# Nanobody mutations against Asp3

A lysine stands where a loop runs into a mostly nonpolar strand of Asp3, an accessory Sec system protein from Lactobacillaceae. This protein, possibly one domain of it, was the target for a nanobody.

Target: MNFEIKWYQDNSDYFFYGSKVKFNHDKSVSFRNDIMSPGTSIVRWSSKLPFQSNRILMELPLLKRNQKYQLTVDSKSIPENKFFVLITFFDRFDNKVGMEVIKNSNQEFVYLEDAYNYQIELINKGARIIEFDKLVISDSVD

Starting nanobody: QVQLVESGGGLVQAGGSLRLSCAASGSIRFIWKMGWYRQAPGKQRELVAAINPVDIINYADSVKGRFTLSRDNAKNTVYLQMNSLKPEDTAVYYCNVDGTKLYWGQGTQVTVSS

Folding the sequences together gives this model.
Amino acid sequence: MNFEIKWYQDNSDYFFYGSKVKFNHDKSVSFRNDIMSPGTSIVRWSSKLPFQSNRILMELPLLKRNQKYQLTVDSKSIPENKFFVLITFFDRFDNKVGMEVIKNSNQEFVYLEDAYNYQIELINKGARIIEFDKLVISDSVD
Amino acid sequence: QVQLVESGGGLVQAGGSLRLSCAASGSIRFIWKMGWYRQAPGKQRELVAAINPVDIINYADSVKGRFTLSRDNAKNTVYLQMNSLKPEDTAVYYCNVDGTKLYWGQGTQVTVSS
């Protein structure tokens, strides 16, 4: 599989208090915040769709338990390397059962055995500017 | 279950230093944040310092520049170096681990005399 995750103005769950967010014609996003605290979540994608939603767009793909996948991060920051991606896994009762910190532009992860749902977040690490294009979930060759 | 072992508290004169230690052990699936809170009598528990897996440290404004949080990942241990202690720093200091749920230590007393 090769699933592209984009940041959409109307379809993504994001915070921008004190931020300037530009949704570019090429579907990339320019994010600026000079005062955002490190560790703050910028945008979140979830494998669960809200009940009673006019949206039918899947934010994240369905993944197989105990399977290896690869996450590709197509995003840059100023200053360089001042964000990371966090994957959080949940059981069927919405309890957190694990997490993966993605620091590299291309990193493997395992969909946890006891996960029913997951979310992916872009986390600030001291960036003033982020140029976000996409995340990509693909099959691992292992 | 996760167990938290705290040490390093005590009585110290104003201007002195203490170093707190907290080691996490047991069935640890993951740790998102680890650090210290404090609670003085009749006050709410407040954040002192916490560190996440990418070494982002958040300090309370009242301790910034005086306290330094550090971590030994191999031991799942955090240390709080407390310098230039003031009587206002007197409190019970609690280790906190944010993992599958919030875990709290039993607390260690820090008393700063004038």
């Amino acid at each position: 599989m090769n699933f592209e995750i984009k940041w959409y103005q109307d379809n993504s769950d994001y915070f921008f208090y004190g931020s300037k967010v530009k949704f570019n014609h090429d579907k990339s996003v320019s994010f600026r915040n000079d005062i955002m605290s490190p560790g703050t979540s910028i945008v979140r994608w979830s494998s669960k769709l809200p009940f009673q939603s006019n949206r039918i767009l899947m934010e994240l793909p369905l993944l197989k338990r105990n399977q290896k996948y690869q996450l590709t991060v197509d995003s840059k920051s100023i200053p360089e390397n001042k964000f990371f991606v966090l994957i959080t896994f949940f059981d069927r009762f919405d309890n957190k059962v694990g997490m993966e910190v993605i620091k590299n532009s291309n990193q493997e992860f395992v969909y946890l055995e006891d996960a029913y749902n997951y979310q992916i977040e872009l986390i600030n690490k001291g960036a003033r500017i982020i140029e976000f294009d996409k995340l990509v979930i693909s099959d691992s060759v292992d | 279950q996760v167990q938290l072992v705290e040490s390093g508290g005590g009585l110290v004169q104003a201007g002195g230093s203490l170093r707190l230690s907290c080691a996490a052990s047991g069935s640890i699936r993951f740790i998102w944040k680890m650090g210290w809170y404090r609670q003085a009598p009749g006050k709410q528990r407040e954040l002192v310092a916490a560190i996440n897996p990418v070494d982002i440290i958040n300090y309370a404004d009242s301790v910034k520049g005086r306290f330094t949080l550090s971590r030994d990942n191999a031991k799942n241990t955090v240390y709080l170096q407390m310098n230039s202690l003031k009587p206002e720093d007197t409190a019970v200091y609690y280790c906190n681990v944010d993992g599958t749920k919030l875990y709290w230590g039993q607390g260690t007393q820090v008393t700063v005399s004038s």

All structures and binding outcomes here were computed, and none was tested experimentally. Numbering is sequential along each chain and follows no antibody scheme. Every mutation was made in the running best, initially the starting nanobody, which had no reliable pose.

## 1. Phe30 to Met, Thr100 to Ser

On this prediction, Phe30 to Met in CDR1 with Thr100 to Ser in CDR3 would make binding weaker. Neither version docked convincingly, so no contacts could explain the decline.

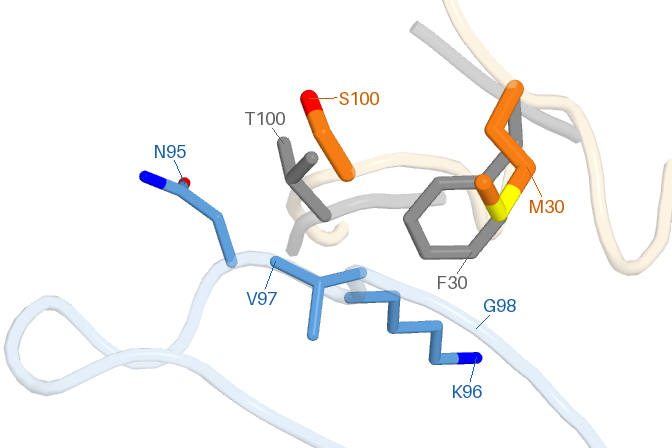
Phe30 to Met and Thr100 to Ser near target Asn95 to Gly98, with the old binder overlaid on the new pose (old side chains gray, new orange, target blue). In every panel, a dashed line is a polar contact in that particular model; the discussion ignores those that don't recur across predictions.

## 2. Arg29 to Tyr, Val54 to Ile, Ile56 to Phe

Once Arg29 to Tyr (CDR1), Val54 to Ile and Ile56 to Phe (CDR2) were introduced, the nanobody became a weaker predicted binder. The added hydrophobic bulk brought no dependable pose.

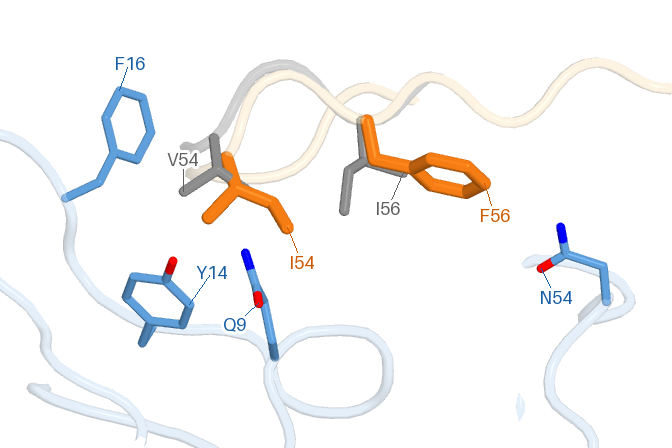
Val54 to Ile and Ile56 to Phe near target Gln9, Tyr14, Phe16 and Asn54, with the old binder overlaid on the new pose.

## 3. Val54 to Lys

With Val54 to Lys in place, predicted binding fell. A positive charge in CDR2 left the pose unresolved, and the starting design remained the running best.

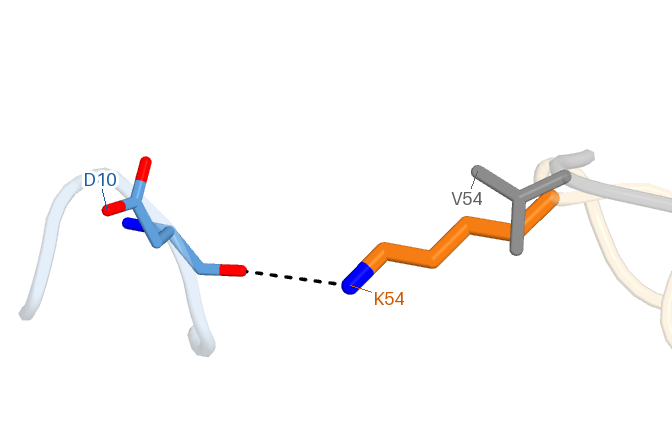
Val54 to Lys near target Asp10, with the old binder overlaid on the new pose.

## 4. Trp32 to Leu, Ile56 to Val, Gly99 to Ser

In the model, Trp32 to Leu, Ile56 to Val and Gly99 to Ser rendered the binder stickier toward the target. A credible pose appeared. CDR1's Leu32 rested on target Leu86, Lys96 and Met99, CDR2's Val56 met target Pro38 and Lys125, and CDR3's Ser99 grazed target Lys96. Smaller hydrophobic side chains may have let the loops settle, though no single mutation could be credited. All three were kept.

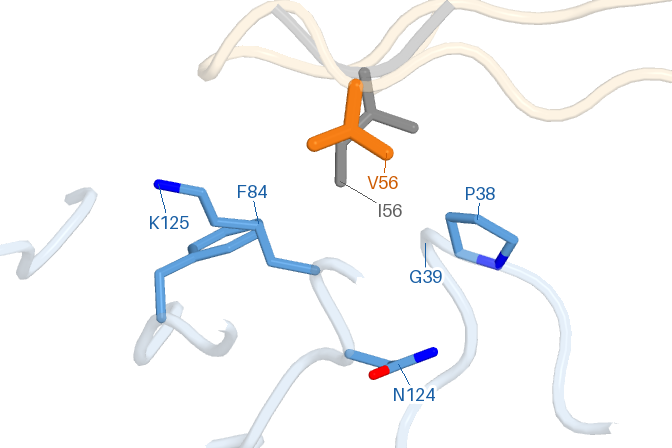
Ile56 to Val beside target Pro38, Gly39, Phe84, Asn124 and Lys125.

## 5. Phe30 to Met

Carrying Phe30 to Met, the binder was predicted to attach far less firmly. The ring had lain along the target strand from Lys96 to Met99, and with flexible methionine the pose became uncertain. This design apparently relied on that broad contact.

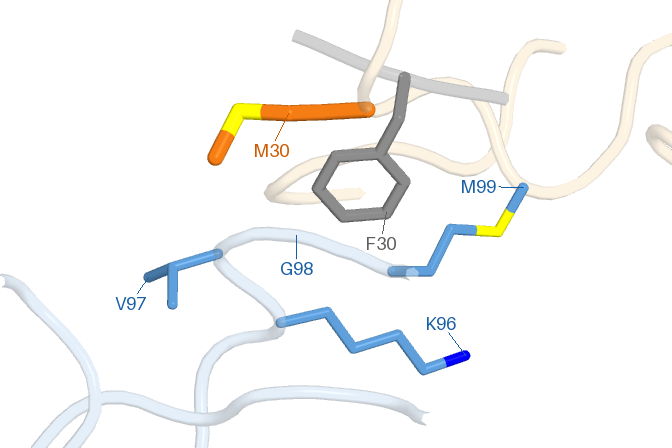
Phe30 to Met beside target Lys96, Val97, Gly98 and Met99.

## 6. Thr100 to Ser

When Thr100 to Ser was introduced into the running best, predicted binding improved. Threonine had only brushed target Lys96, whereas serine made a hydrogen bond with it, backbone to backbone. Losing the methyl group perhaps let the main chain approach. Ser100 was carried forward.

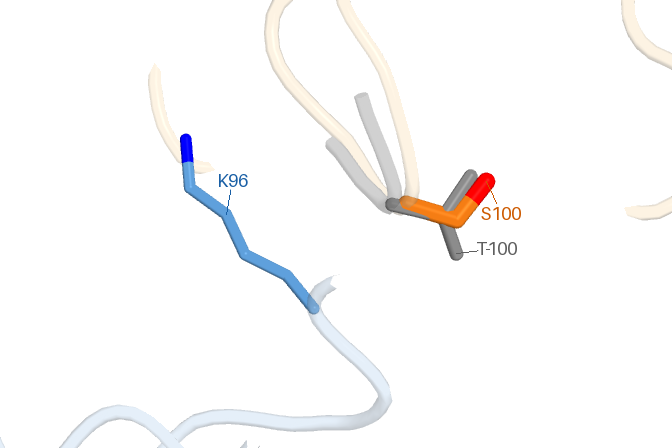
Thr100 to Ser beside target Lys96.

## 7. Leu32 to Phe, Asp98 to Glu

On this prediction, Leu32 to Phe with Asp98 to Glu would make binding much weaker. The binder's Leu32 had nestled against target Leu86, Lys96 and Met99, while its Asp98, in CDR3, formed a salt bridge with that lysine. The variant had no trustworthy pose. Either longer side chain could have upset the fit.

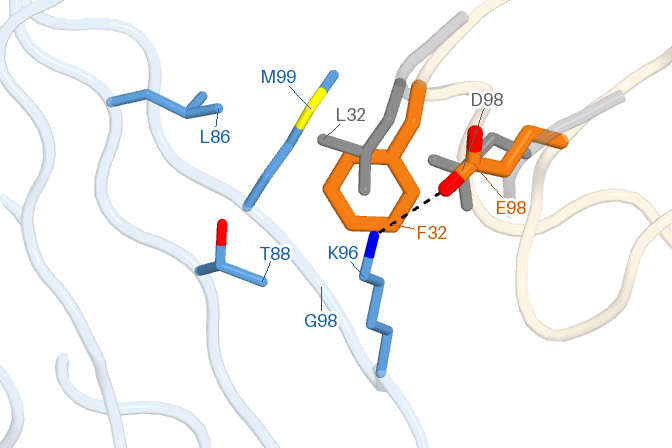
Leu32 to Phe and Asp98 to Glu beside target Leu86, Thr88, Lys96, Gly98 and Met99.

## 8. Val56 to Ile, Ser100 to Asp, Lys101 to Arg

Once Val56 to Ile, Ser100 to Asp and Lys101 to Arg were introduced, the nanobody became a weaker predicted binder. Ile56 retained valine's contacts with target Pro38 and Lys125. In CDR3, however, Asp100 lacked the backbone bond to target Lys96, and Arg101 lost lysine's faint touch on target Asn95. That loop seemed to have loosened, but the mutation responsible was unclear.

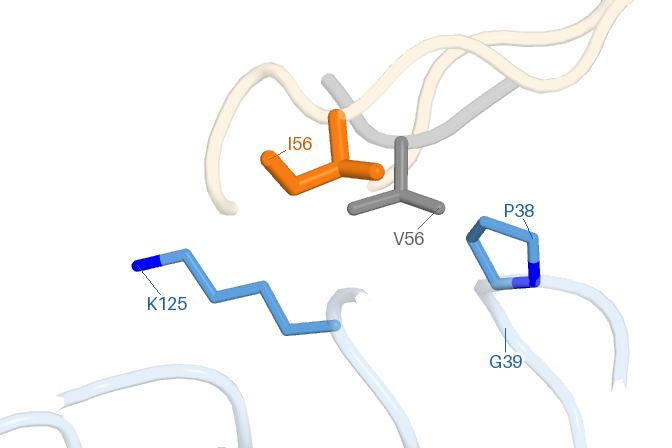
Val56 to Ile beside target Pro38, Gly39 and Lys125.

## 9. Asn52 to Phe, Val54 to Ala

With Asn52 to Phe and Val54 to Ala in place in CDR2, predicted binding rose sharply. Asn52 had touched target Phe84; the new ring lay on target Gly39, whose lack of a side chain leaves backbone accessible. Ala54 kept valine's contact with target Phe84 but gave up target Lys103.

The binder's Pro53 and Val56 now also reached target Phe84, and its Arg29 met target Val97, suggesting a snugger fit overall. Both mutations were kept, their separate contributions unknown.

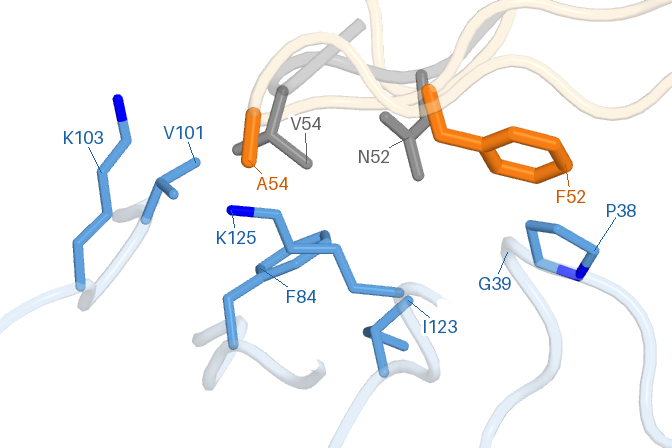
Asn52 to Phe and Val54 to Ala near target Pro38, Gly39, Phe84, Val101 and Lys103.

## 10. Lys101 to Arg

In the model, Lys101 to Arg rendered the binder no more or less sticky. Arginine turned a glancing contact with target Asn95 into a hydrogen bond, without evident benefit, so lysine stayed.

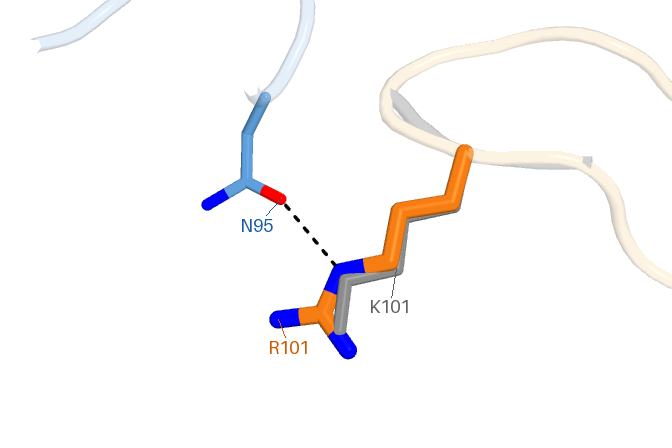
Lys101 to Arg beside target Asn95.

## 11. Phe30 to Tyr, Pro53 to Thr, Asn58 to Tyr

Carrying Phe30 to Tyr, Pro53 to Thr and Asn58 to Tyr, the binder was predicted to attach far less firmly. Phe30 had covered target Lys96 to Met99, Pro53 had touched target Phe84, Met99 and Val101, and Asn58 had leaned on target Pro38. No reliable pose survived. Hydroxyls on nonpolar surfaces or the loss of proline's rigidity could have been responsible.

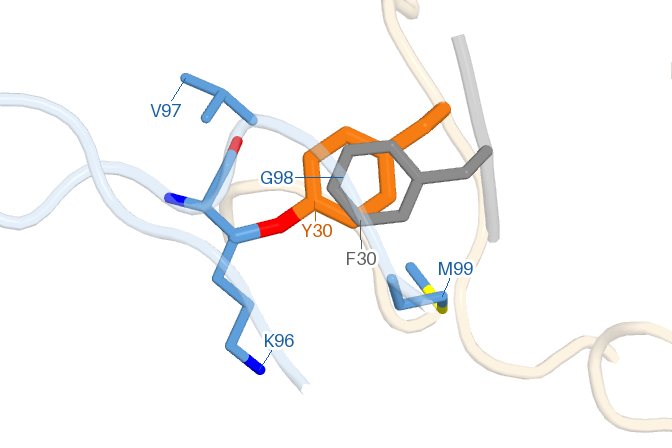
Phe30 to Tyr beside target Lys96, Val97, Gly98 and Met99.

## 12. Phe30 to Met

When Phe30 to Met was introduced into this running best, predicted binding improved. Methionine held target Lys96, Gly98 and Met99 while releasing Val97, and the binder's Lys101 gained a hydrogen bond to target Asn95.

The same mutation had been very costly in variant 5. Perhaps Ser100 and the altered CDR2 now secured the pose enough for a flexible side chain to pay off. Met30 was kept.

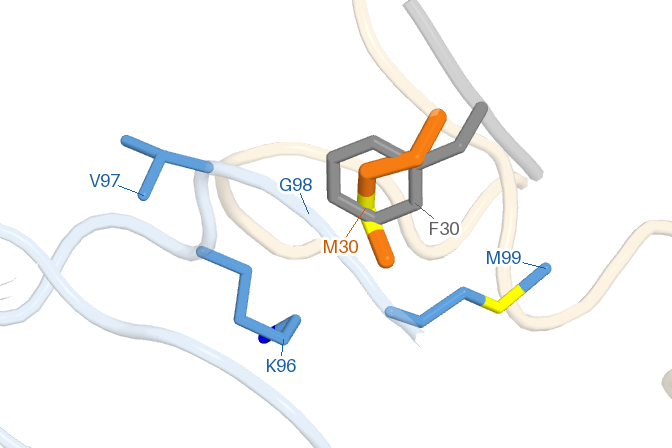
Phe30 to Met against the target stretch from Lys96 to Met99.

## 13. Ile57 to Tyr

On this prediction, Ile57 to Tyr would make binding no different. Both side chains merely skimmed target Pro38, suggesting a peripheral CDR2 position. The binder's Asn58 gained a hydrogen bond to that proline's backbone, but Ile57 stayed.

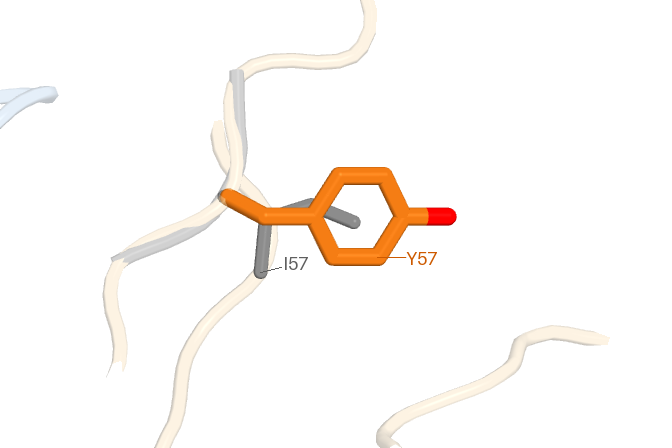
Ile57 to Tyr, with no target residue near enough to draw.

## 14. Ser100 to Asp

Once Ser100 to Asp was introduced, the nanobody became neither a tighter nor a weaker predicted binder. The backbone bond to target Lys96 persisted, although the binder's Lys101 lost its bond to target Asn95. Aspartate was therefore tolerated here, unlike the combination in variant 8. Serine was retained.

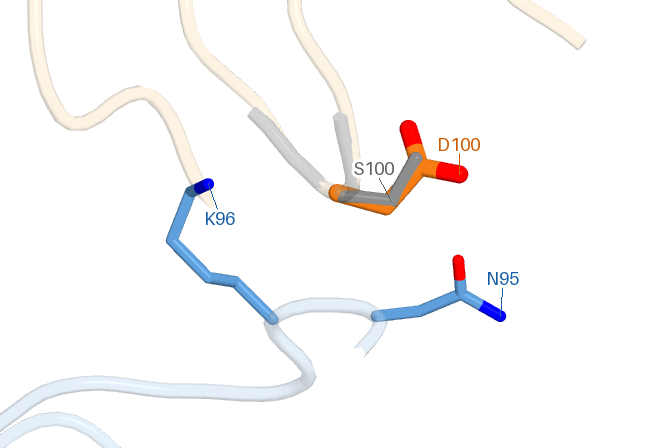
Ser100 to Asp beside target Asn95 and Lys96.

## 15. Pro53 to Phe

With Pro53 to Phe in place, predicted binding fell steeply. Proline had touched target Phe84 and Met99; phenylalanine kept Met99 but traded Phe84 for Val101. A compact ring that constrains the backbone probably suited this spot better.

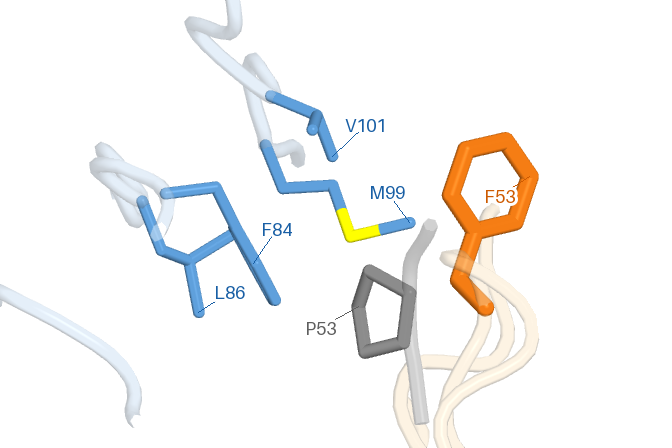
Pro53 to Phe among target Phe84, Leu86, Met99 and Val101.

## 16. Leu32 to Phe, Lys101 to Arg

In the model, Leu32 to Phe with Lys101 to Arg rendered the binder less sticky. Arg101 kept the hydrogen bond to target Asn95, packed against it and bonded to the backbone of target Phe93, while the binder's Pro53 reached target Leu86.

However, Phe32 kept only target Met99, losing Leu86 and Lys96, and the binder's Met30 also left that lysine. Since Arg101 alone had been neutral earlier, the ring was the likelier cause.

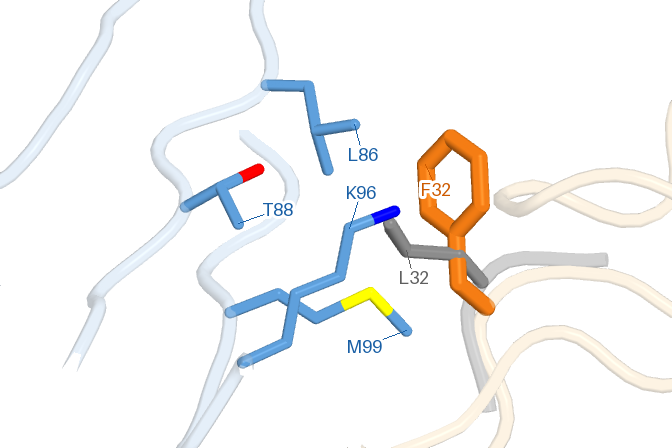
Leu32 to Phe among target Leu86, Thr88, Lys96 and Met99.

## What the target wants

Variant 12 was the best overall, with a confident interface and far stronger predicted binding than the start. It carried Met30, Leu32, Phe52, Ala54, Val56, Ser99 and Ser100.

Final nanobody: QVQLVESGGGLVQAGGSLRLSCAASGSIRMILKMGWYRQAPGKQRELVAAIFPADVINYADSVKGRFTLSRDNAKNTVYLQMNSLKPEDTAVYYCNVDSSKLYWGQGTQVTVSS

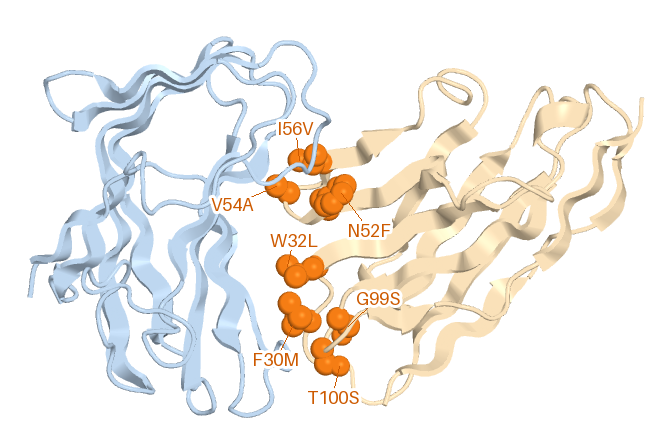
The final complex, with the target pale blue, the binder pale orange and mutated side chains as orange spheres.

The predictions favored surrounding target Lys96 with a salt bridge from binder Asp98, a backbone bond from position 100 (serine or aspartate), and aliphatic packing from Met30 and Leu32, which also covered target Met99. Nearby, binder Arg29 bonded to the backbone of target Val97 and paired with target Asp114.

Around target Phe84, they favored compact nonpolar residues at binder Pro53, Ala54 and Val56, with Phe52 lying over target Gly39. Binder positions 57 and 101 tolerated substitution, and extra hydrogen bonds there or nearby brought no clear gain by themselves.

They disfavored phenylalanine at binder position 53 and probably at 32, where it was only tried alongside other mutations. Methionine at 30 was favored only after CDR2 and CDR3 had been refined.